Side-chain changes in a nanobody against a Pseudomonas SCP2 domain-containing protein

A surface that mixes exposed hydrophobic side chains with charged and amide groups poses a double problem: a binder must cover the former without depriving the latter of hydrogen bonds. The site studied here, on an SCP2 domain-containing protein from Pseudomonas, presented such a mixture across its helices and loops. All structures and binding outcomes below came from computation, and none was measured.

Target sequence, possibly one domain of the protein: MPIINIQAFEKVAKTDPEFVRETRYFNGTLKLVAGSEQHHLTFNEGKLEAVESGAPDDTQTEIMVKGTPELWKEMLAEKPKPFFQSLQSTAIKHGLSISDSHATFAYLPALNRMMQLLRKIHSQEC

Starting nanobody of 114 residues: QVQLVESGGGLVQAGGSLRLSCAASGSIDSDSNMGWYRQAPGKQRELVAAIFFKTRTLYADSVKGRFTLSRDNAKNTVYLQMNSLKPEDTAVYYCNVFEDGNYWGQGTQVTVSS

This is the structural model for those sequences.
Amino acid sequence: MPIINIQAFEKVAKTDPEFVRETRYFNGTLKLVAGSEQHHLTFNEGKLEAVESGAPDDTQTEIMVKGTPELWKEMLAEKPKPFFQSLQSTAIKHGLSISDSHATFAYLPALNRMMQLLRKIHSQEC
Amino acid sequence: QVQLVESGGGLVQAGGSLRLSCAASGSIDSDSNMGWYRQAPGKQRELVAAIFFKTRTLYADSVKGRFTLSRDNAKNTVYLQMNSLKPEDTAVYYCNVFEDGNYWGQGTQVTVSS
């Protein structure tokens, strides 16, 4: 079973008002890596148009969030432990790898909303 | 539930200074992430400055050396001192707090005339 239920997220991401609003200008690919699991989410003019999954690779993307399976499980817990609640705190305190790009910082509120949505999906699978 | 109130915007001539304030009401952790974003008409919103863990700060390259972010944890307030203002700094400035979700203020207009 994948750690990240990207298929469920794709459905929610297209309808969540906050996520749709926060991504409406984004063009590019968001890369998520959880250990041996990789997902590419491709946006065009803010619309999530493609989701591709596979093994991790070296493809450069506009935004990347990478961590171990253990880090992702902590971030996706229904009640995350201290400093797992936001991507920036997880990066600073626990070593989550986040791309250092203008796009990453411009869209950080959207990425943190994504984590909330992924967390909600994860808690429903338990 | 958190409410954010921005203040301190206005009209200023190029080279001038403004100080923005964002006060958070409600219960927030003193370690919460607070910061400023700005949006000019027809452009995407961009990060200006953010503070984490009381003291860790990030600045957009376009404002480094001109803007200074500070936080008064006792008042749950963040300040953005903006010096050497340029017309390209003209935008609506929004305070953001991420706690259990994203909270945004209503915005304060900053207009820099040449």

Numbering runs sequentially along each chain rather than by an antibody scheme. Each variant was made from the parent, the best design at that point, and compared with it. All changes were in the nanobody's three binding loops, CDR1 to CDR3.

The first variant combined F52L and L58R in CDR2, where Phe52 lay against the target's Gln88 and Ile92, and Leu58 against its Phe105. It ranked about level with the parent and was not kept. Leu52 retained only Gln88, while Arg58 stayed on Phe105 and formed a salt bridge with the target's Asp100. The gain may have offset the loss.

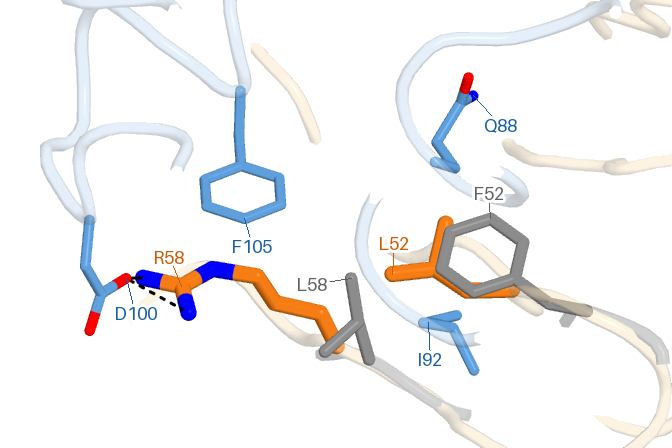
F52L and L58R near target Gln88, Ile92, Asp100 and Phe105, with old side chains gray, new ones orange and target residues blue. Throughout, dashed lines are the polar contacts of just the one model drawn; the text counts only contacts that most of the models share.

N33A, F98R and N102S came next. In CDR1, Asn33 hydrogen-bonded to the target's Ser86 and touched Gln88. In CDR3, Phe98 met the target's Ser86 and Asn112, and Asn102 bonded to its Glu18 and Pro109 backbone. The variant ranked worse and could not be placed reliably on the target. Removing two hydrogen-bonding amides was a plausible cause, though the arginine may have contributed.

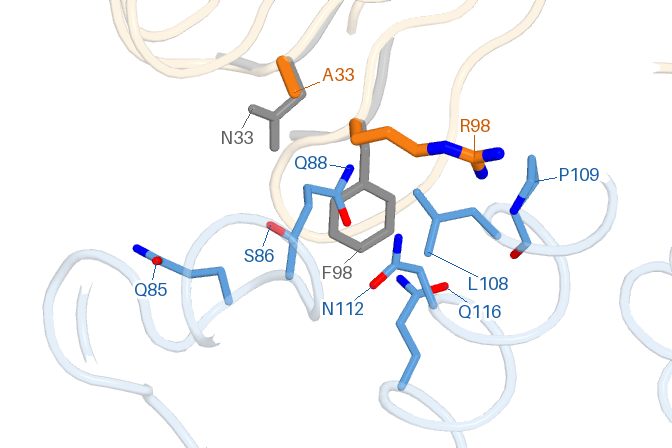
F98R and N33A laid onto the parent's pose, near target Ser86, Gln88 and Asn112.

F52L was then joined by L58A and N102A, altering the contacts with the target's Ile92, Phe105 and Glu18, respectively. The combination was predicted to diminish binding greatly and gave no dependable pose. Alanine probably could neither cover the phenyl ring nor replace the amide's bonds.

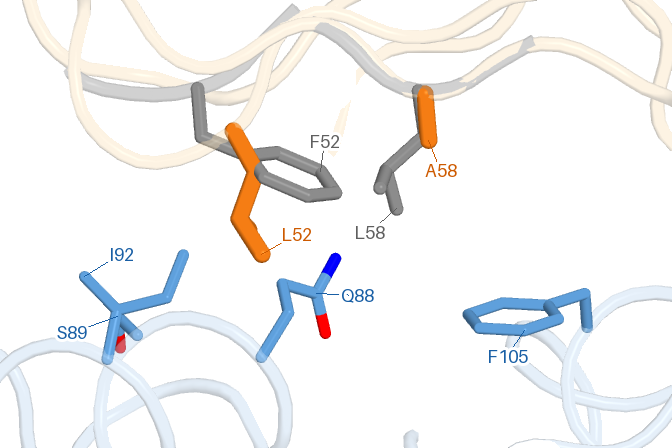
F52L and L58A laid onto the parent's pose, near target Gln88, Ile92 and Phe105.

Another variant paired F52L with L58F, beside the target's Phe105, and F98A, beside its Ser86 and Asn112. It ranked better and became the parent. The pose shifted, bringing Leu52, Phe53 and Phe58 onto the target's Phe105, Asp29 onto its Phe83 and Asp31 onto its Ile92. Ala98 made little contact, and Asn33 lost its bond to Ser86. Enclosing the target's phenyl ring may have helped, but no single change could be credited.

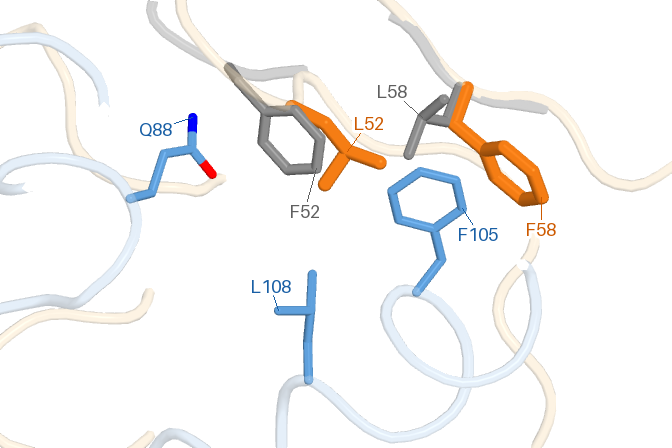
F52L and L58F near target Gln88, Phe105 and Leu108, with the old binder laid onto the new pose.

N33A and K54E replaced residues that now touched the target's Gln88 and Ile92, respectively. The pair was predicted to diminish binding. Ala33 only grazed Gln88, Glu54 found no stable partner, and the pose moved again, undoing the contacts of Asp29, Asp31 and Leu52 just described. That arrangement apparently relied on at least one of the replaced side chains.

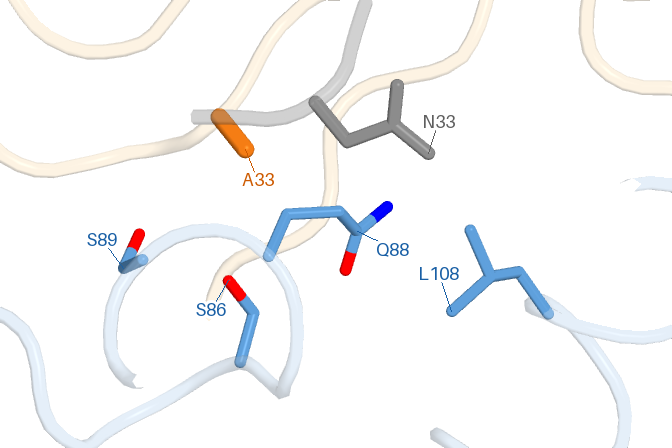
N33A near target Ser86, Gln88, Ser89 and Leu108.

I51N and L52S made CDR2 more polar where the Ile51 backbone bonded to the target's Gln88 and Leu52 touched its Phe105. This variant ranked better, and both changes were carried forward. Asn51 made scant contact, and Ser52 remained against Phe105. Asn33 reached the target's Leu108 and framework Tyr37 bonded to its Phe105 backbone, although the binder's Asp100 lost a salt bridge to Arg119. Less bulk at position 52 may have let the neighbours settle closer.

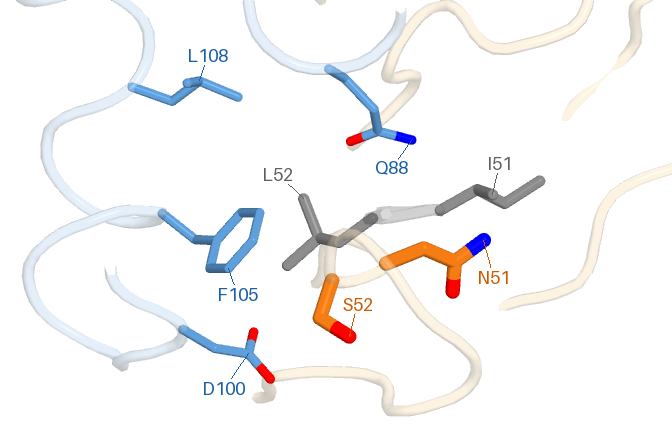
L52S and I51N near target Gln88, Asp100, Phe105 and Leu108.

D31L and N102Q followed. Asp31 contacted the target's Gln88, Ser89 and Ile92 and formed a salt bridge with Lys93, while Asn102 bonded to its Glu18, Pro109 and Asn112. Together the changes were predicted to diminish binding sharply. Gln102 kept every bond except that to Asn112, but Leu31 had no lasting contact, and Asn33 left Gln88. Disruption of CDR1 therefore seemed the likelier cause.

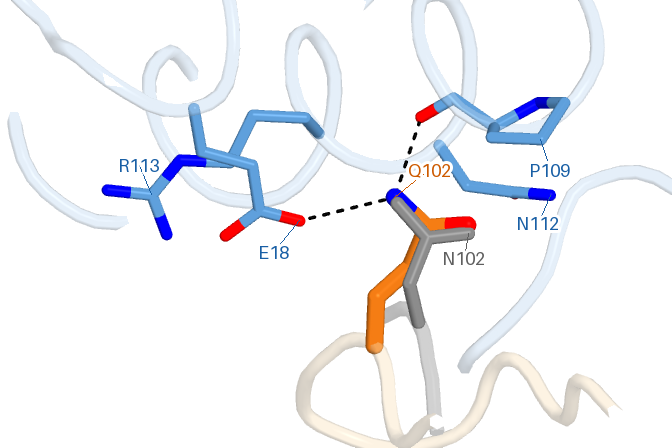
N102Q near target Glu18, Pro109, Asn112 and Arg113.

N33D and A50S altered Asn33, which bonded to the target's Gln88 and touched Leu108, and Ala50, which touched its Phe105. The result ranked far worse. Asp33 kept the bond but lost Leu108, Ser50 left Phe105, and Tyr37 lost its backbone bond. A charge and a hydroxyl were probably costly to bury beside these nonpolar groups.

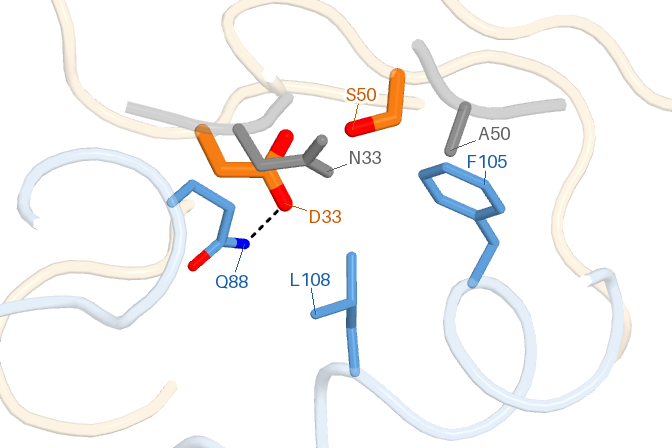
N33D and A50S near target Gln88, Phe105 and Leu108.

In CDR3, E99D and G101R replaced residues that only brushed the target, Glu99 at Gln85 and Ser86, and Gly101 at Asn112 and Gln116. The pair was predicted to boost binding and gave the next parent. Asp99 hydrogen-bonded to Gln85, Arg101 lay against Gln116, and both bonded to Asn112 through their backbones. In CDR1, Asp29 and Ser32 gained bonds to the target's Ser89 and Ser86, while a few bonds elsewhere lapsed. The shorter acid and the long arginine seemingly fitted this amide-rich patch better.

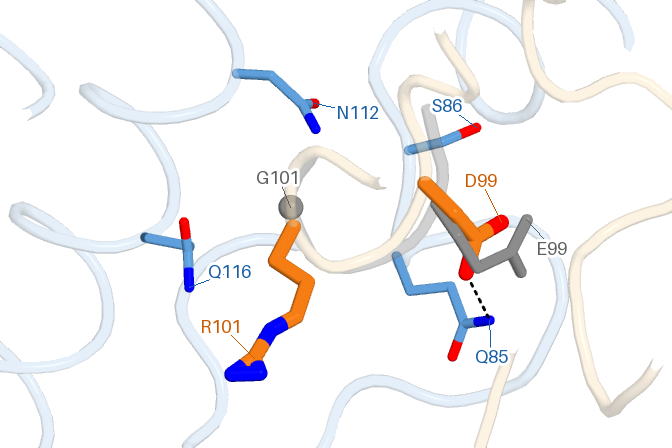
E99D and G101R near target Gln85, Ser86, Asn112 and Gln116.

D31I, D99S and R101H changed those same two CDR3 positions and Asp31, which met the target's Phe83, Ser89, Ile92 and Lys93. The variant ranked much worse. Ile31 lost steady contact, as leucine had, while Ser99 and His101 scarcely met the target's Gln85 and Gln116. Weakening two loops at once probably explained the size of the drop.

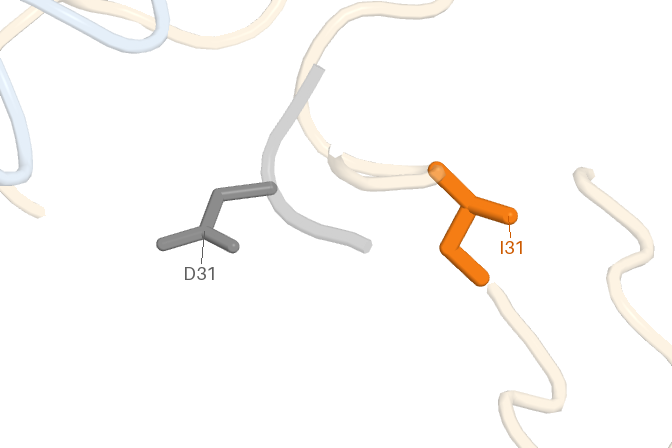
D31I with the old binder laid onto the new pose, with no target residue close enough to be drawn.

D29V, S52L and K54W were tested together. Asp29 bonded to the target's Phe83 backbone and Ser89, Ser52 now bonded to its Asp100, and Lys54 hardly reached that residue. A large loss of binding was predicted. Val29 and Leu52 kept only nonpolar contacts, with the target's Phe83 and Phe105, and Trp54 added little. The missing hydrogen bonds were a likely cause.

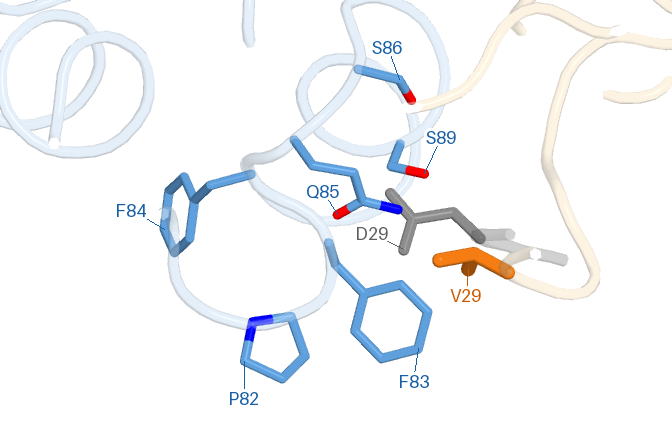
D29V near target Phe83, Gln85, Ser86 and Ser89.

R101L and N102I replaced Arg101, at the target's Asn112 and Gln116, and Asn102, at its Glu18 and Pro109. This variant ranked far below the parent. In a shifted pose, Leu101 met the target's Gln85 and Ile102 its Ser86 and Asn112, and Asp29 lost both hydrogen bonds. Hydrocarbon side chains apparently could not hold CDR3 in its polar surroundings.

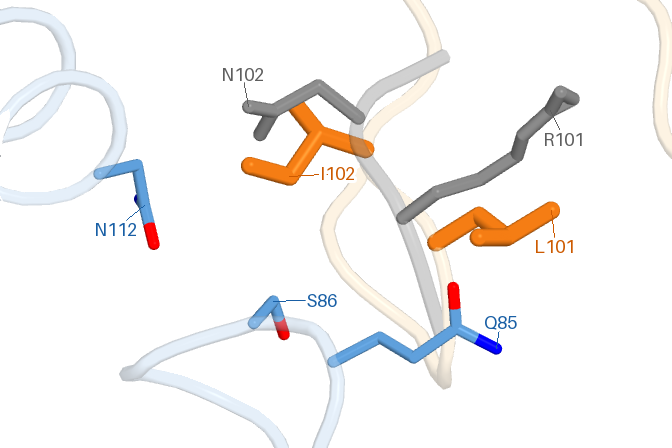
N102I and R101L near target Gln85, Ser86 and Asn112, with the old binder laid onto the new pose.

D29S and F58Y changed Asp29, bonded to the target's Phe83 backbone and Ser89, and Phe58, which covered its Asp100, Ser101, His102 and Phe105. The pair ranked worse. Tyr58 added hydrogen bonds to His102, but Ser29 lost the backbone bond and Ser32 left the target's Ser86. The losses in CDR1 may have outweighed the gain.

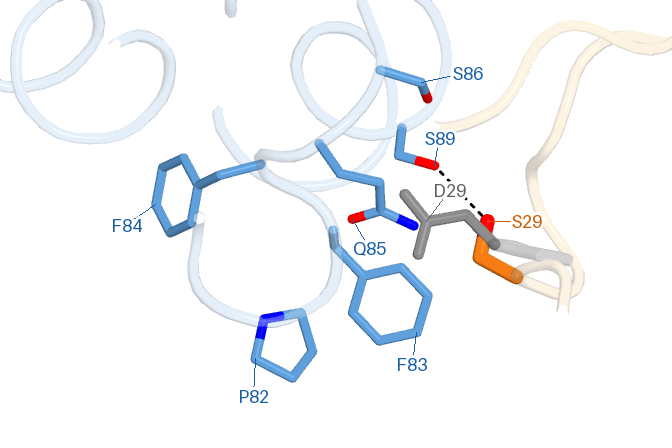
D29S near target Phe83, Gln85, Ser86 and Ser89.

F53T and N102S removed a ring that touched the target's Gln88, Ala91, Ile92, Ile98 and Phe105, along with the amide bonded to its Glu18 and Pro109. They were predicted to diminish binding severely, and the pose was uncertain. Either loss could have been responsible.

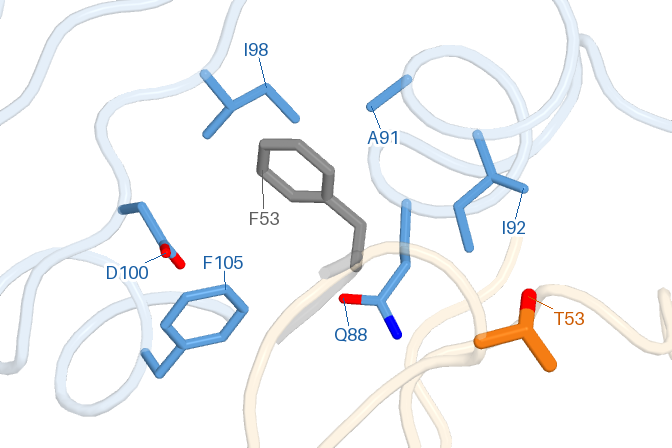
F53T laid onto the parent's pose, near target Ala91, Ile92, Ile98 and Phe105.

F53S replaced the same ring, this time with R56T at a residue only skimming the target's Asp100. The variant ranked far worse, with no trustworthy pose. Since Arg56 made so little contact, a small polar residue facing the hydrophobic patch was the more probable cause.

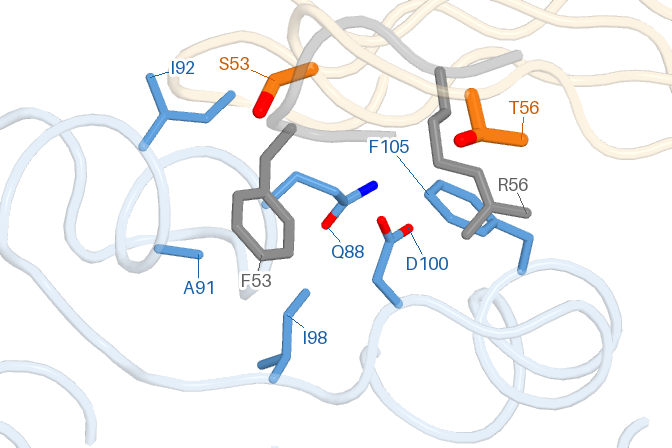
F53S and R56T near target Ile92, Ile98, Asp100 and Phe105.

S30F, N33H and R56K involved two marginal contacts, Ser30 with the target's Phe83 and Arg56 with its Asp100, as well as the bond from Asn33 to Gln88. Predicted binding diminished. Phe30 found no steady partner, Lys56 remained peripheral, and His33 touched Gln88 and Leu108 without hydrogen bonding. That loss, and the loss of Ser32's bond to the target's Ser86, may explain the decline.

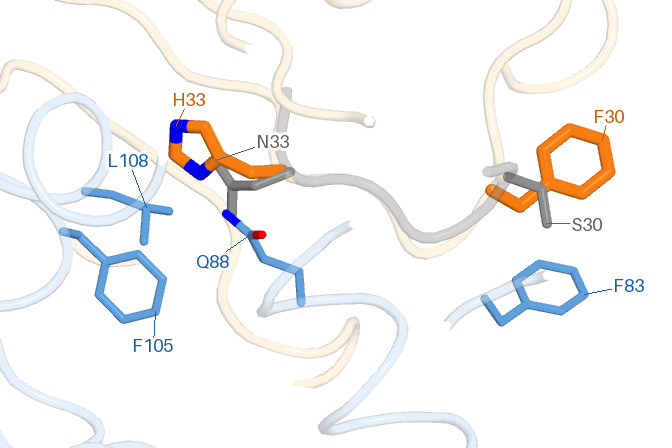
N33H and S30F near target Phe83, Gln88, Phe105 and Leu108.

D31A and F53V shortened the salt-bridge partner of the target's Lys93 and the side chain covering its hydrophobic patch. Predicted binding was essentially unchanged, and the parent stayed. Ala31 still touched the target's Phe83, Ser89, Ile92 and Lys93, suggesting that fit mattered more than charge there. Val53 reached only Ala91, and the contacts did not explain why this cost so little.

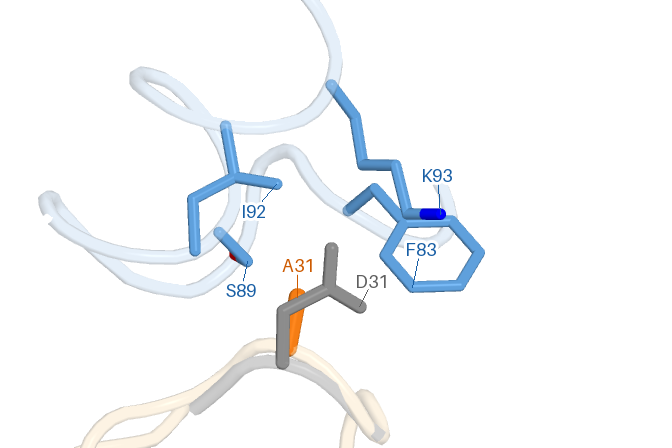
D31A near target Phe83, Ser89, Ile92 and Lys93.

F53M and R56H again changed the ring on the hydrophobic patch and the arginine near the target's Asp100. The variant ranked about the same and was not adopted. Met53 kept the target's Gln88, Ile98 and Phe105, and His56 stayed peripheral. A flexible nonpolar chain seemed an adequate substitute for the ring.

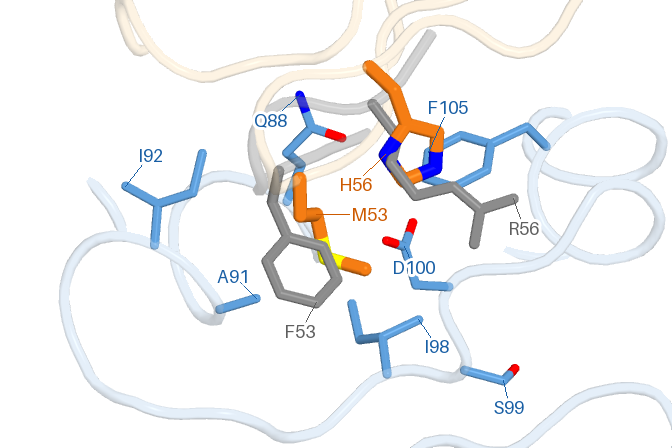
F53M and R56H near target Gln88, Ile98, Asp100 and Phe105.

The best design overall carried I51N, F52S, L58F, F98A, E99D and G101R. It ranked far better than the starting nanobody, and its interface was predicted with confidence.

Final sequence: QVQLVESGGGLVQAGGSLRLSCAASGSIDSDSNMGWYRQAPGKQRELVAANSFKTRTFYADSVKGRFTLSRDNAKNTVYLQMNSLKPEDTAVYYCNVADDRNYWGQGTQVTVSS

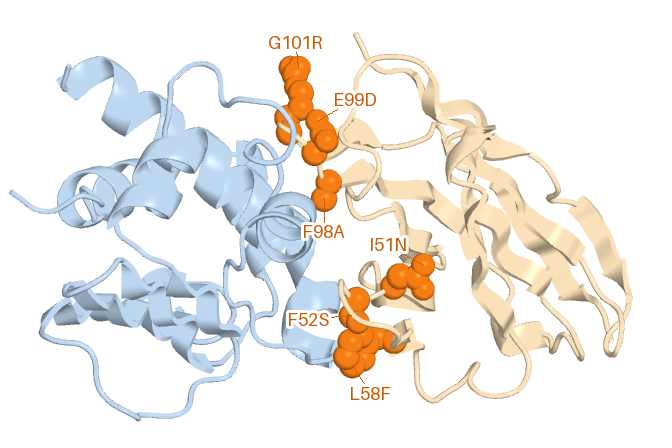
The whole final complex, with the target pale blue, the binder pale orange and side chains that differ from the start as orange spheres.

Because changes always came in groups, preferences at single positions remained inferences. The predictions favored nonpolar cover around the target's Phe105, from Leu47 and Phe58, with a small Ser52 bonding to the target's Asp100. At binder position 53, facing Ala91, Ile92 and Ile98, phenylalanine, methionine and valine were all tolerated. The framework supplied Tyr37 and Trp104 against the target's Pro109, and Arg45 opposite its Glu22.

Around this core, the predictions favored well-fitted polar groups. In CDR1 these were Asp29 for the target's Phe83 backbone and Ser89, Ser32 for Ser86, and a neutral Asn33 for Gln88, with a compact aspartate or alanine at position 31. In CDR3, beside a small Ala98, they were Asp99 for the target's Gln85, Arg101 for Asn112 and Gln116, and Asn102 for Glu18 and Pro109. Every variant that replaced Asp29, Asn33 or Asn102 ranked worse. The predictions also argued against branched hydrophobic residues at binder positions 31 and 101, and small polar ones at 50 and 53.